# Nanobody substitutions against a putative DNA alkylation repair enzyme

The target was a putative DNA alkylation repair enzyme from Bacillota, possibly a single domain of it.

Target sequence: MNIFEIFYASRNEENSKKMAAYMKNKFEFLGIAKHERAKLSKDFLKQHKKDISIDWEFIFKCYDMPEREFHYLALDYILL

Starting nanobody (numbered sequentially, like the target): QVQLVESGGGLVQPGGSLRLSCAASRSIDDFVLIGWYRQAPGKERESVASHTVNRKTEYADSVKGRFTISRDNAKNTVYLQMNSLKPEDTAVYYCTTVDYLEASFSWGQGTQVTVSS

Predicted complex (target, then binder):
């Protein structure tokens, strides 16, 4: 599964609603807590730390998604 | 969300030079990525130049040695110096940024560069 499918498979609808409500519905969420998001993305980020160039298609895709967890994933990728 | 305004585009002959500017609405000190991408009609968008806080500056192979990305934090401005311009450089050029605090991706409305005889 690619990283987007991995994140979607771990979505939690109850947490998604709670996170969105806490933020006054300004953002959509998958409902994945930060520590779990870090676990899910660990291998992906480790593999891409060796990349010689930035994958702009990946960055664009992350920011095309409405859920904030993907925006945080893009940030983690940029900071490698 | 930061507002970005590109300028400095125009019509130039092959072999000419242009400097694009990208004015940010706030301090650019916290940007973890600054970059330029371009899009010609009917083509996919293409990254031209980028700089990340933890990586070195990189350029597309097609512009390497001709284009230089830079920034002036005191002026909240990002630049793209374009030398030895070619007709295939004709495109709308967009400045892009990612800031740490908002985890947001921003781009401007673009500036047209046309390289033609």
């Amino acid at each position: 599964m690619n990283i987007f499918e991995i994140f979607y498979a771990s979505r939690n609808e109850e947490n998604s609603k709670k996170m969105a409500a806490y933020m006054k519905n300004k953002f959509e969420f998958l409902g994945i807590a930060k520590h779990e998001r870090a676990k899910l993305s660990k291998d992906f980020l480790k593999q891409h730390k060796k990349d010689i160039s930035i994958d702009w298609e990946f960055i664009f895709k992350c920011y095309d998604m409405p859920e904030r967890e993907f925006h945080y994933l893009a940030l983690d990728y940029i900071l490698l | 969300q930061v507002q970005l305004v590109e300028s400095g585009g125009g019509l130039v002959q092959p072999g000419g030079s242009l400097r694009l500017s990208c004015a940010a609405s706030r301090s650019i000190d916290d940007f973890v990525l600054i970059g330029w991408y371009r899009q010609a009609p009917g083509k996919e968008r293409e990254s031209v130049a980028s700089h990340t806080v933890n990586r070195k500056t990189e350029y597309a192979d097609s512009v390497k040695g001709r284009f230089t990305i830079s920034r002036d934090n005191a002026k909240n401005t990002v630049y793209l110096q374009m030398n030895s311009l070619k007709p295939e450089d004709t495109a709308v050029y967009y400045c892009t940024t990612v800031d740490y605090l908002e985890a947001s991706f921003s781009w401007g409305q673009g500036t047209q560069v046309t390289v033609s005889s």

All structures and effects on binding described here were computed, and none was measured in the laboratory.

## Round 1: A103W

A103, in the nanobody's CDR3, lay against target Y72 and formed a backbone hydrogen bond to target Y63. With tryptophan in its place, computed binding went down, and the starting design remained the incumbent (the best design so far).

The indole reached target R68, Y72 and L75, and nanobody W107 met target F60. However, the bond to Y63 disappeared, as did nanobody E102's backbone bond to target R68 and nanobody E58's packing against target I54. The large ring probably fitted only by shifting the loop and its neighbours.

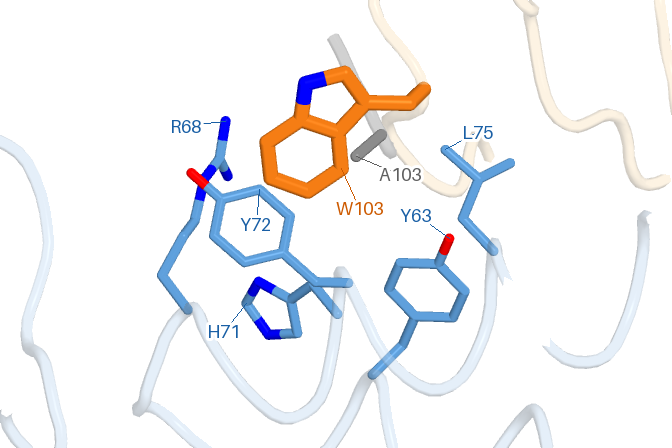
A103W beside target Y63, R68, H71, Y72 and L75, with the old side chain gray, the new one orange and target residues blue. In every panel, a dashed line is a polar contact in that particular model; some don't hold up in repeat predictions, and the text doesn't count them.

## Round 2: Y100F

Y100 in CDR3 rested on the target's helical residues L75 and L79. Removing its hydroxyl left computed binding about level, so the incumbent stood.

Phenylalanine kept the contact with L79 but not with L75. Leucine side chains offer no hydrogen-bonding partner, which may explain why the hydroxyl was dispensable.

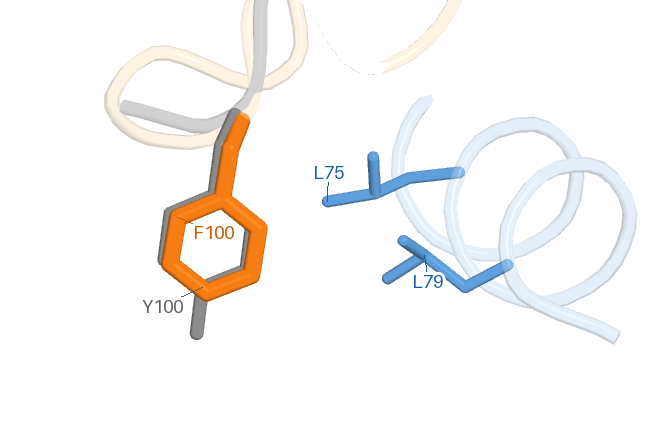
Y100F with target L75 and L79.

## Round 3: T96L

T96, at the base of CDR3, only grazed target W56. Computed binding hardly moved with leucine there, and the substitution was not kept.

L96 reached target F60 and nanobody Y37 gained contact with W56, while the salt bridge between nanobody R45 and target D64 was lost. The extra nonpolar contact may have been offset, or may simply have counted for little.

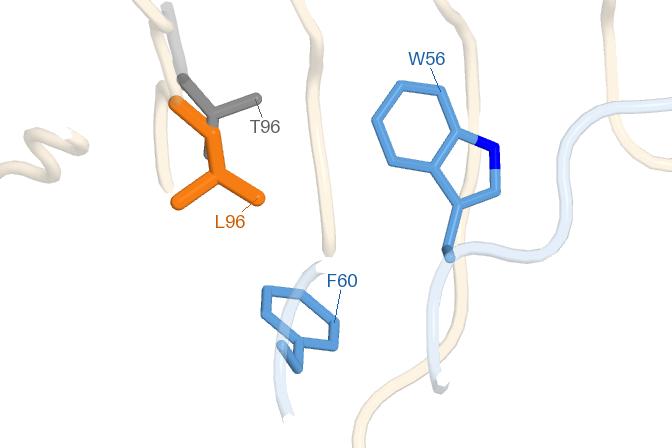
T96L with target W56 and F60.

## Round 4: A103K

Lysine replaced nanobody A103, the residue touching target Y72 and bonded through its backbone to Y63. The incumbent stayed, as computed binding was essentially unchanged.

K103 lay along target Y72 and L75 and lacked the Y63 bond. Its flexible hydrocarbon stem could probably adapt to a space that strained tryptophan, though a positive charge near target R68 was unlikely to help.

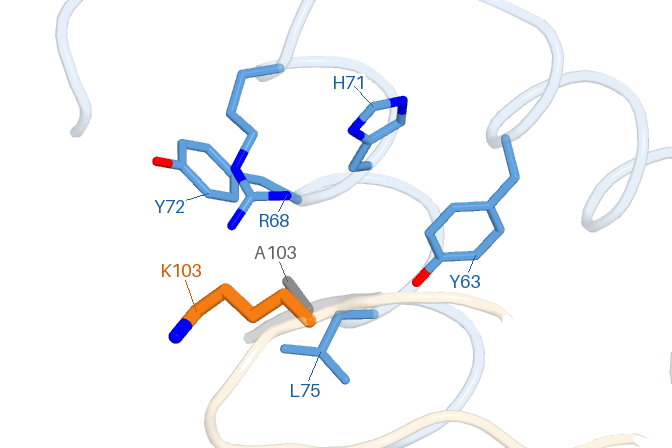
A103K among target Y63, R68, H71, Y72 and L75.

## Round 5: T52V

T52 in CDR2 made glancing contact with target I54 and I78. Valine, similar in shape but nonpolar, made no appreciable difference to computed binding and was dropped.

It sat more firmly against both isoleucines, but nanobody N54 lost its hydrogen bond to the backbone of target L79. Better packing and the missing bond may have cancelled out.

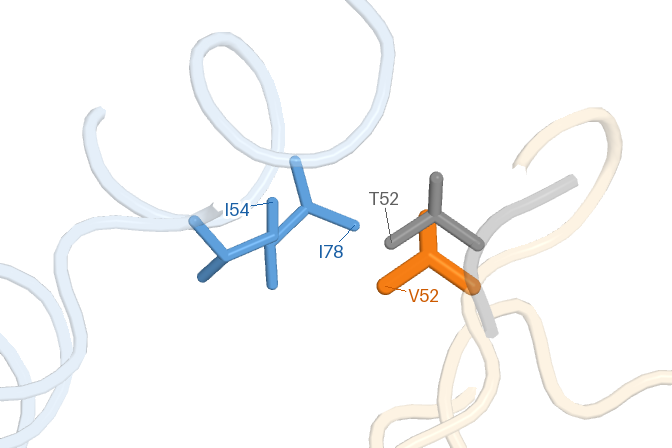
T52V with target I54 and I78.

## Round 6: R55S

R55 in CDR2 had no persistent partner on the target. When it was shortened to serine, computed binding held steady, and arginine was retained.

Serine found no partner either, although nanobody S50 gained a hydrogen bond to target W56. In this design the long, charged side chain appeared to contribute little.

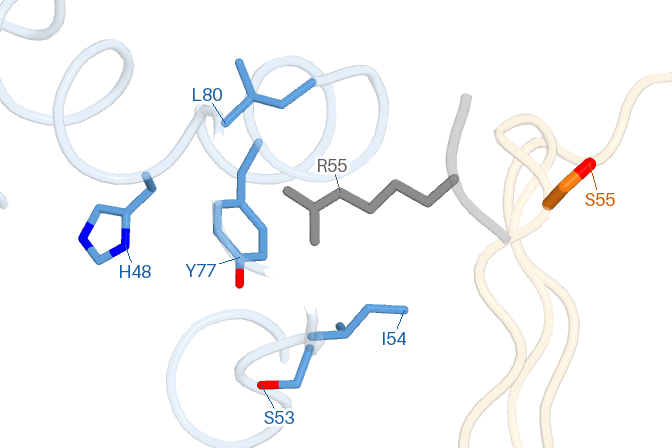
R55S with target H48, S53, I54, Y77 and L80.

## Round 7: S50H

S50 in CDR2 sat against target W56. Histidine sent computed binding neither up nor down, leaving the incumbent in place.

H50 touched the same tryptophan and picked up nothing else. There seemed to be room for a ring here, but no further surface for it to use.

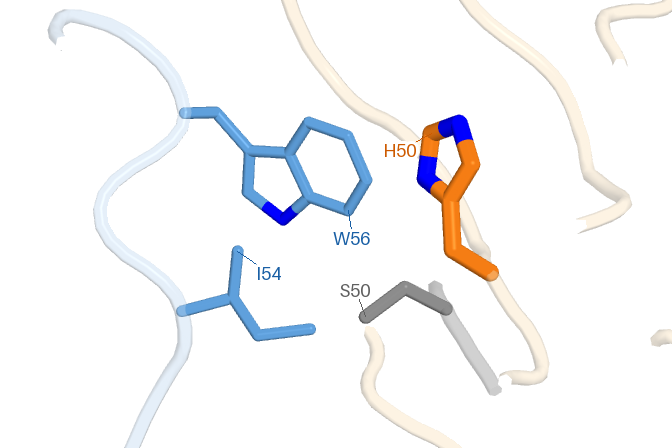
S50H with target I54 and W56.

## Round 8: Y100L

Nanobody Y100, which spanned target L75 and L79, was changed to leucine. Computed binding stayed much the same, and tyrosine was kept.

L100 held on to L75 alone, whereas phenylalanine had held L79. Neither an aromatic ring nor contact with both leucines appeared necessary.

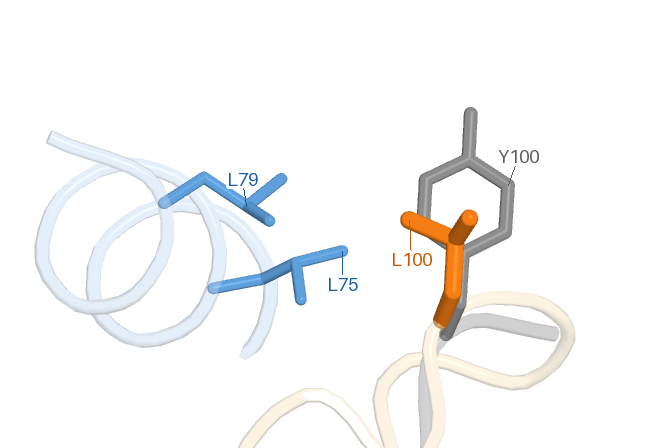
Y100L with target L75 and L79.

## Round 9: V32F

V32 in CDR1 nestled against target I78 and L79. Enlarging it to phenylalanine drove computed binding down, and the incumbent was retained.

The variant could not be placed reliably on the target, so its contacts could not be read. Valine probably already filled the space against this helix, leaving too little for a rigid ring.

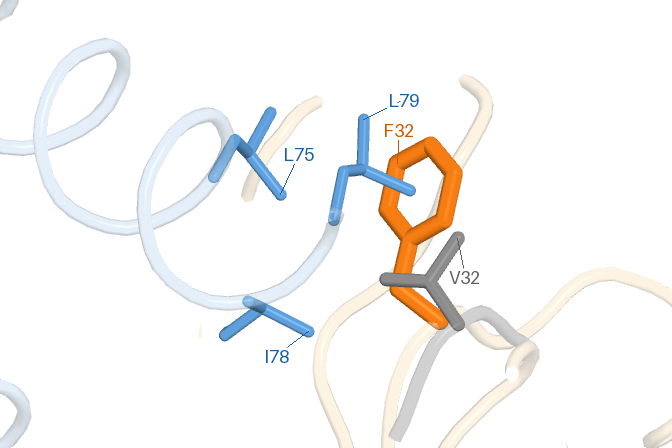
V32F with target L75, I78 and L79.

## Round 10: V98E

V98 in CDR3 also leaned on target I78. With glutamate there, computed binding went down sharply, and the substitution was discarded.

Again the modelled binding arrangement was too uncertain to interpret. A likely cause was the placement of a carboxylate against a nonpolar surface, where it would give up water without gaining a compensating charge partner.

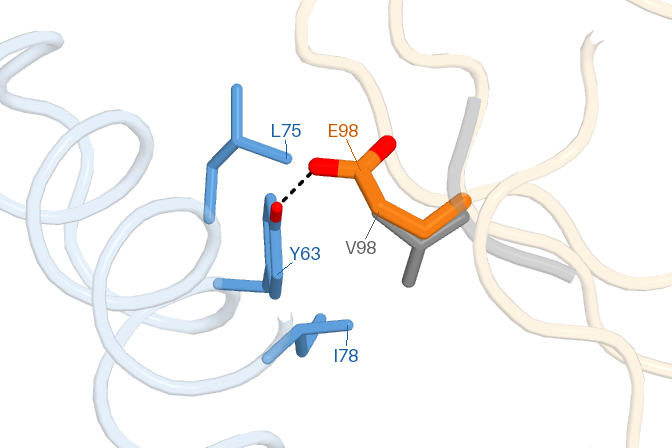
V98E with target Y63, L75 and I78.

## Round 11: E58V

E58 in CDR2 touched target S53 and I54 and hydrogen-bonded to the backbone of I54. Valine produced no real change in computed binding and was not adopted.

Only the S53 contact survived. Elsewhere, nanobody R45 formed a salt bridge with target E57, and nanobody T96 settled against target W56. Either these gains compensated or the bond to I54 was worth little.

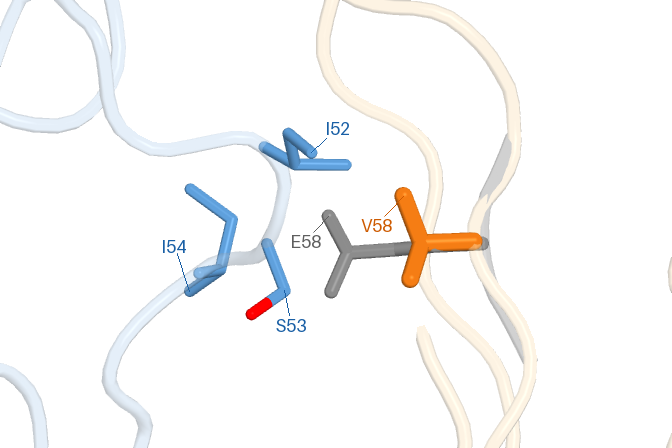
E58V with target I52, S53 and I54.

## Round 12: Y100M

Methionine took the place of nanobody Y100 over target L75 and L79. Once more computed binding was about the same, and the incumbent held.

M100 merely brushed the two leucines. That so much packing could go unmissed suggested that position 100 carried little of the interface.

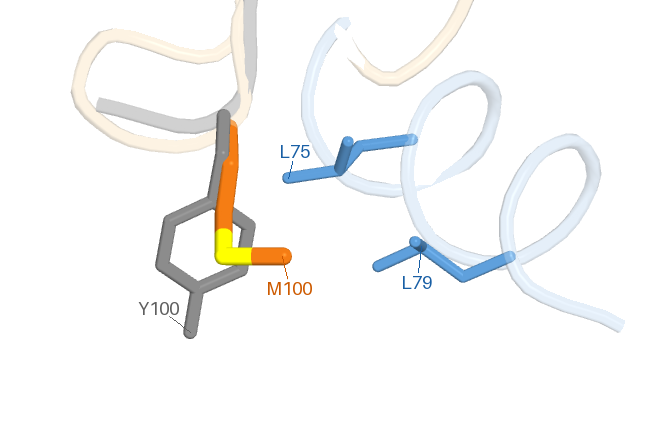
Y100M with target L75 and L79.

## Round 13: T57A

T57 in CDR2 made no lasting contact with the target. Trimming it to alanine sent computed binding up, and the T57A design became the incumbent.

Alanine made no contact either, but two neighbours gained hydrogen bonds: nanobody S50 to target W56, and nanobody R55 to the backbone of target D51. The effect was presumably indirect, with loss of the branched side chain letting CDR2 settle differently. The S50 bond alone was an unlikely explanation, since it had also appeared with R55S to no benefit.

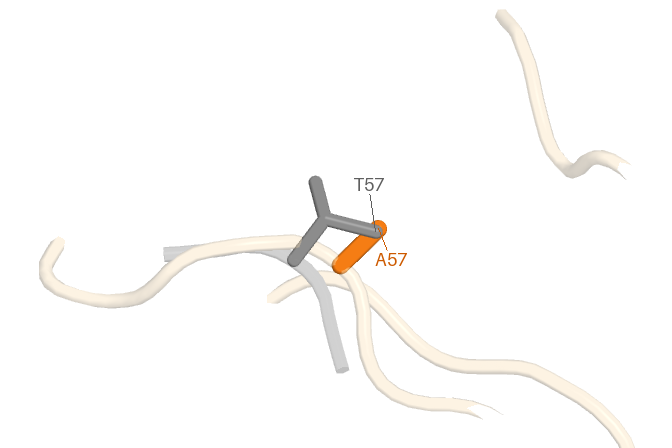
T57A, with no target residue close enough to be drawn.

## Round 14: Y100K

In the new incumbent, nanobody Y100 still covered target L75 and L79. Lysine left computed binding roughly where it had been and was not carried forward.

K100 only skimmed L75. Unlike position 98, this site tolerated a charged residue, perhaps because it was exposed enough for the amino group to stay in water.

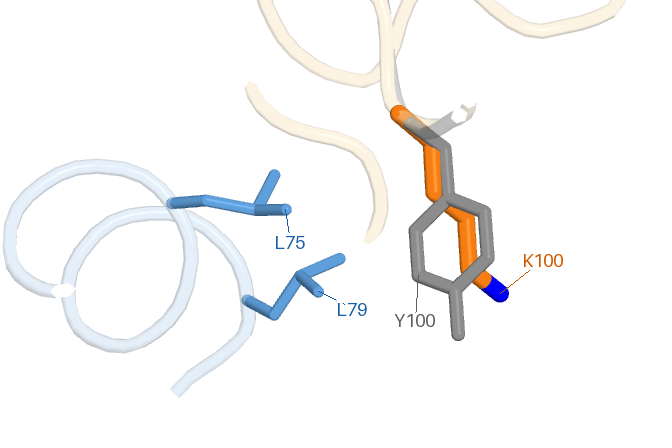
Y100K with target L75 and L79.

## Round 15: A103V

Nanobody A103 still touched target Y72, but its backbone now bonded to target R68. Computed binding went up with valine, making T57A/A103V the incumbent.

V103 preserved that bond and fitted against target R68, H71, Y72 and L75. Nanobody R45 also switched its salt bridge from target D64 to E57. Valine seemed to fill a hollow that alanine left partly empty, without tryptophan's bulk or lysine's charge, although those two had been tested before T57A.

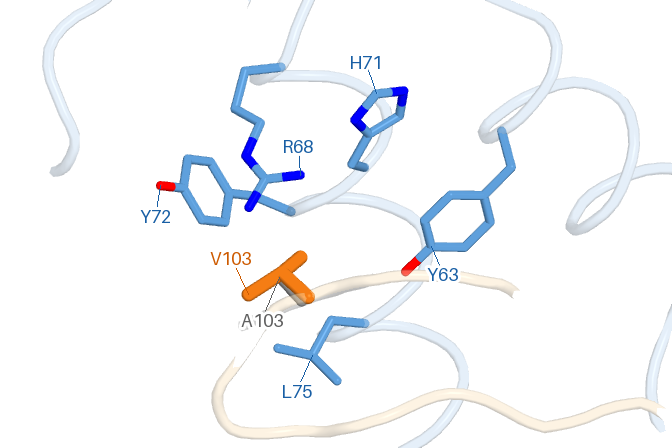
A103V among target Y63, R68, H71, Y72 and L75.

## Round 16: Y100K

Lysine was tried again for nanobody Y100, which lay on target L75 and L79, this time with V103 nearby. Computed binding showed no clear shift, so the incumbent stood.

K100 now rested against L75, and nanobody R45 lost its salt bridge to target E57. Position 100 remained permissive, and the salt bridge appeared expendable.

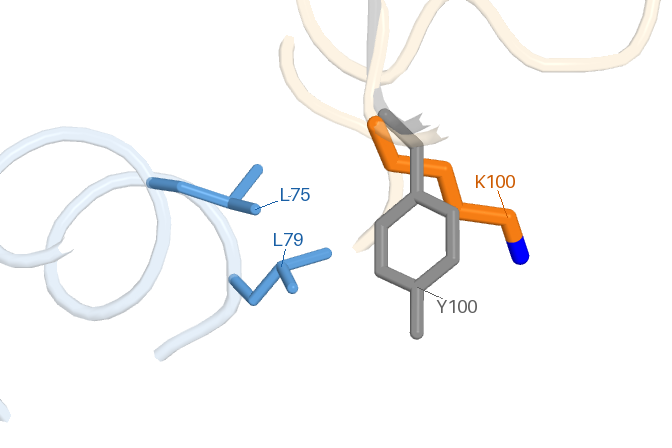
Y100K in the T57A/A103V design, with target L75 and L79.

## Round 17: T96I

Nanobody T96, in faint contact with target W56, was replaced by isoleucine. The result was flat computed binding, and threonine stayed.

Like leucine before it, isoleucine reached target F60, this time with no losses elsewhere. Extra contact with F60 from this position therefore seemed to add little, perhaps because nanobody Y37 and F105 already covered that ring.

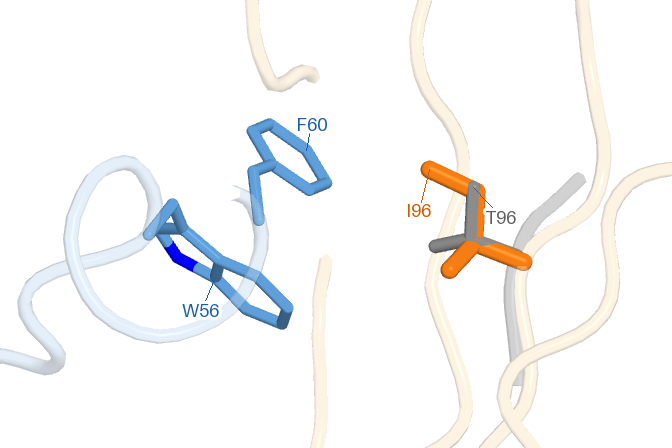
T96I with target W56 and F60.

## Round 18: F105L

F105 in CDR3 lay against target F60 and Y63. On changing it to leucine, computed binding went up, and T57A/A103V/F105L took over as the incumbent.

L105 kept both partners, while nanobody T96 came into firmer contact with target W56. The smaller, more adaptable side chain may have fitted the aromatic pair better and let the base of CDR3 move closer.

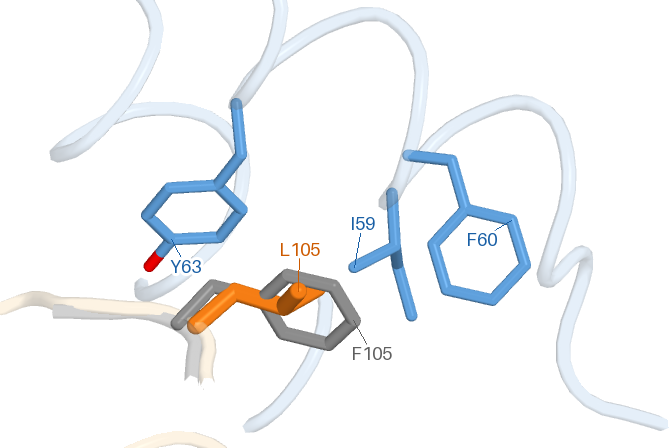
F105L with target I59, F60 and Y63.

## Round 19: L33A

L33 in CDR1 sat against target W56 and I78. Cutting it back to alanine moved computed binding up, and the substitution joined the incumbent.

A33 still touched both residues, and the hydrogen bond from nanobody S50 to W56, which had lapsed in the meantime, returned. Because a methyl group was enough to reach both partners, leucine had probably been crowding the site.

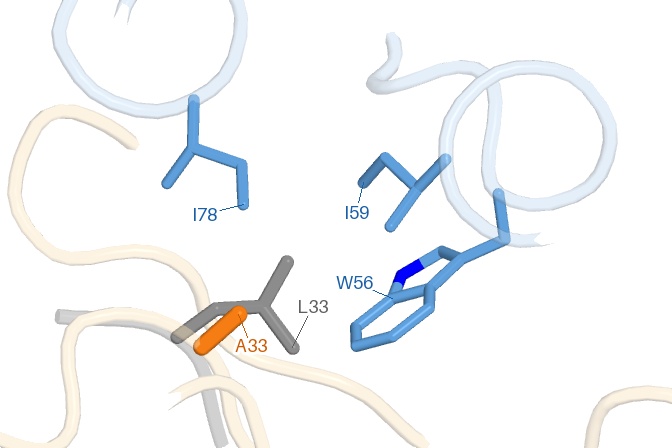
L33A with target W56, I59 and I78.

## The resulting design: L33A/T57A/A103V/F105L

The best design overall carried these four substitutions. Its computed binding was far above that of the starting nanobody, and its interface was predicted with confidence.

Final sequence: QVQLVESGGGLVQPGGSLRLSCAASRSIDDFVAIGWYRQAPGKERESVASHTVNRKAEYADSVKGRFTISRDNAKNTVYLQMNSLKPEDTAVYYCTTVDYLEVSLSWGQGTQVTVSS

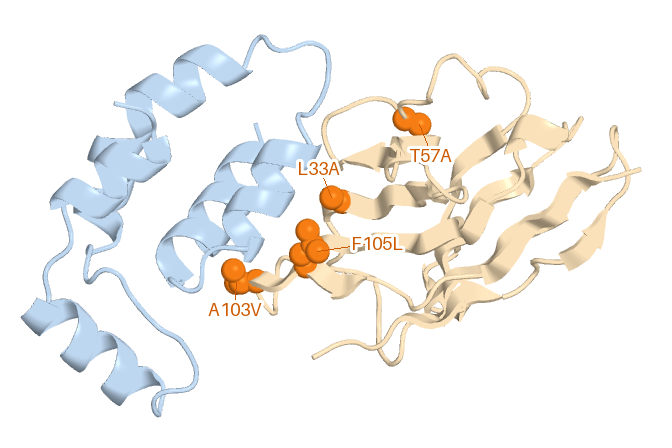
The final complex, with the target pale blue, the nanobody pale orange and side chains that differ from the start as orange spheres.

## What this target wants from a binder

The predictions favored compact nonpolar side chains against the target's helical face. Nanobody V32, A33 and V98 surrounded target I78, with A33 also meeting W56, V32 meeting L79 and V98 meeting Y63. Valine suited position 103, among target R68, H71, Y72 and L75. Leucine was preferred to phenylalanine at 105, against target F60 and Y63, with framework Y37 and W107 also covering F60.

Hydrogen bonds accompanied this packing in the final model. Nanobody S50 bonded to target W56, and nanobody N54, R55 and E58 bonded to the target backbone at L79, D51/I52 and I54, respectively. The CDR3 backbone at 102 and 103 held target R68. Alanine was favored at nanobody position 57, apparently for its effect on CDR2.

The predictions argued against a bulky ring at nanobody position 32 or 103, and most strongly against glutamate at 98. Position 100 accepted every replacement tried, and the changes at 50, 52, 55, 58 and 96 were neutral in the designs where they were tested. Added contact alone did not ensure better computed binding, and most of the retained substitutions made a side chain smaller.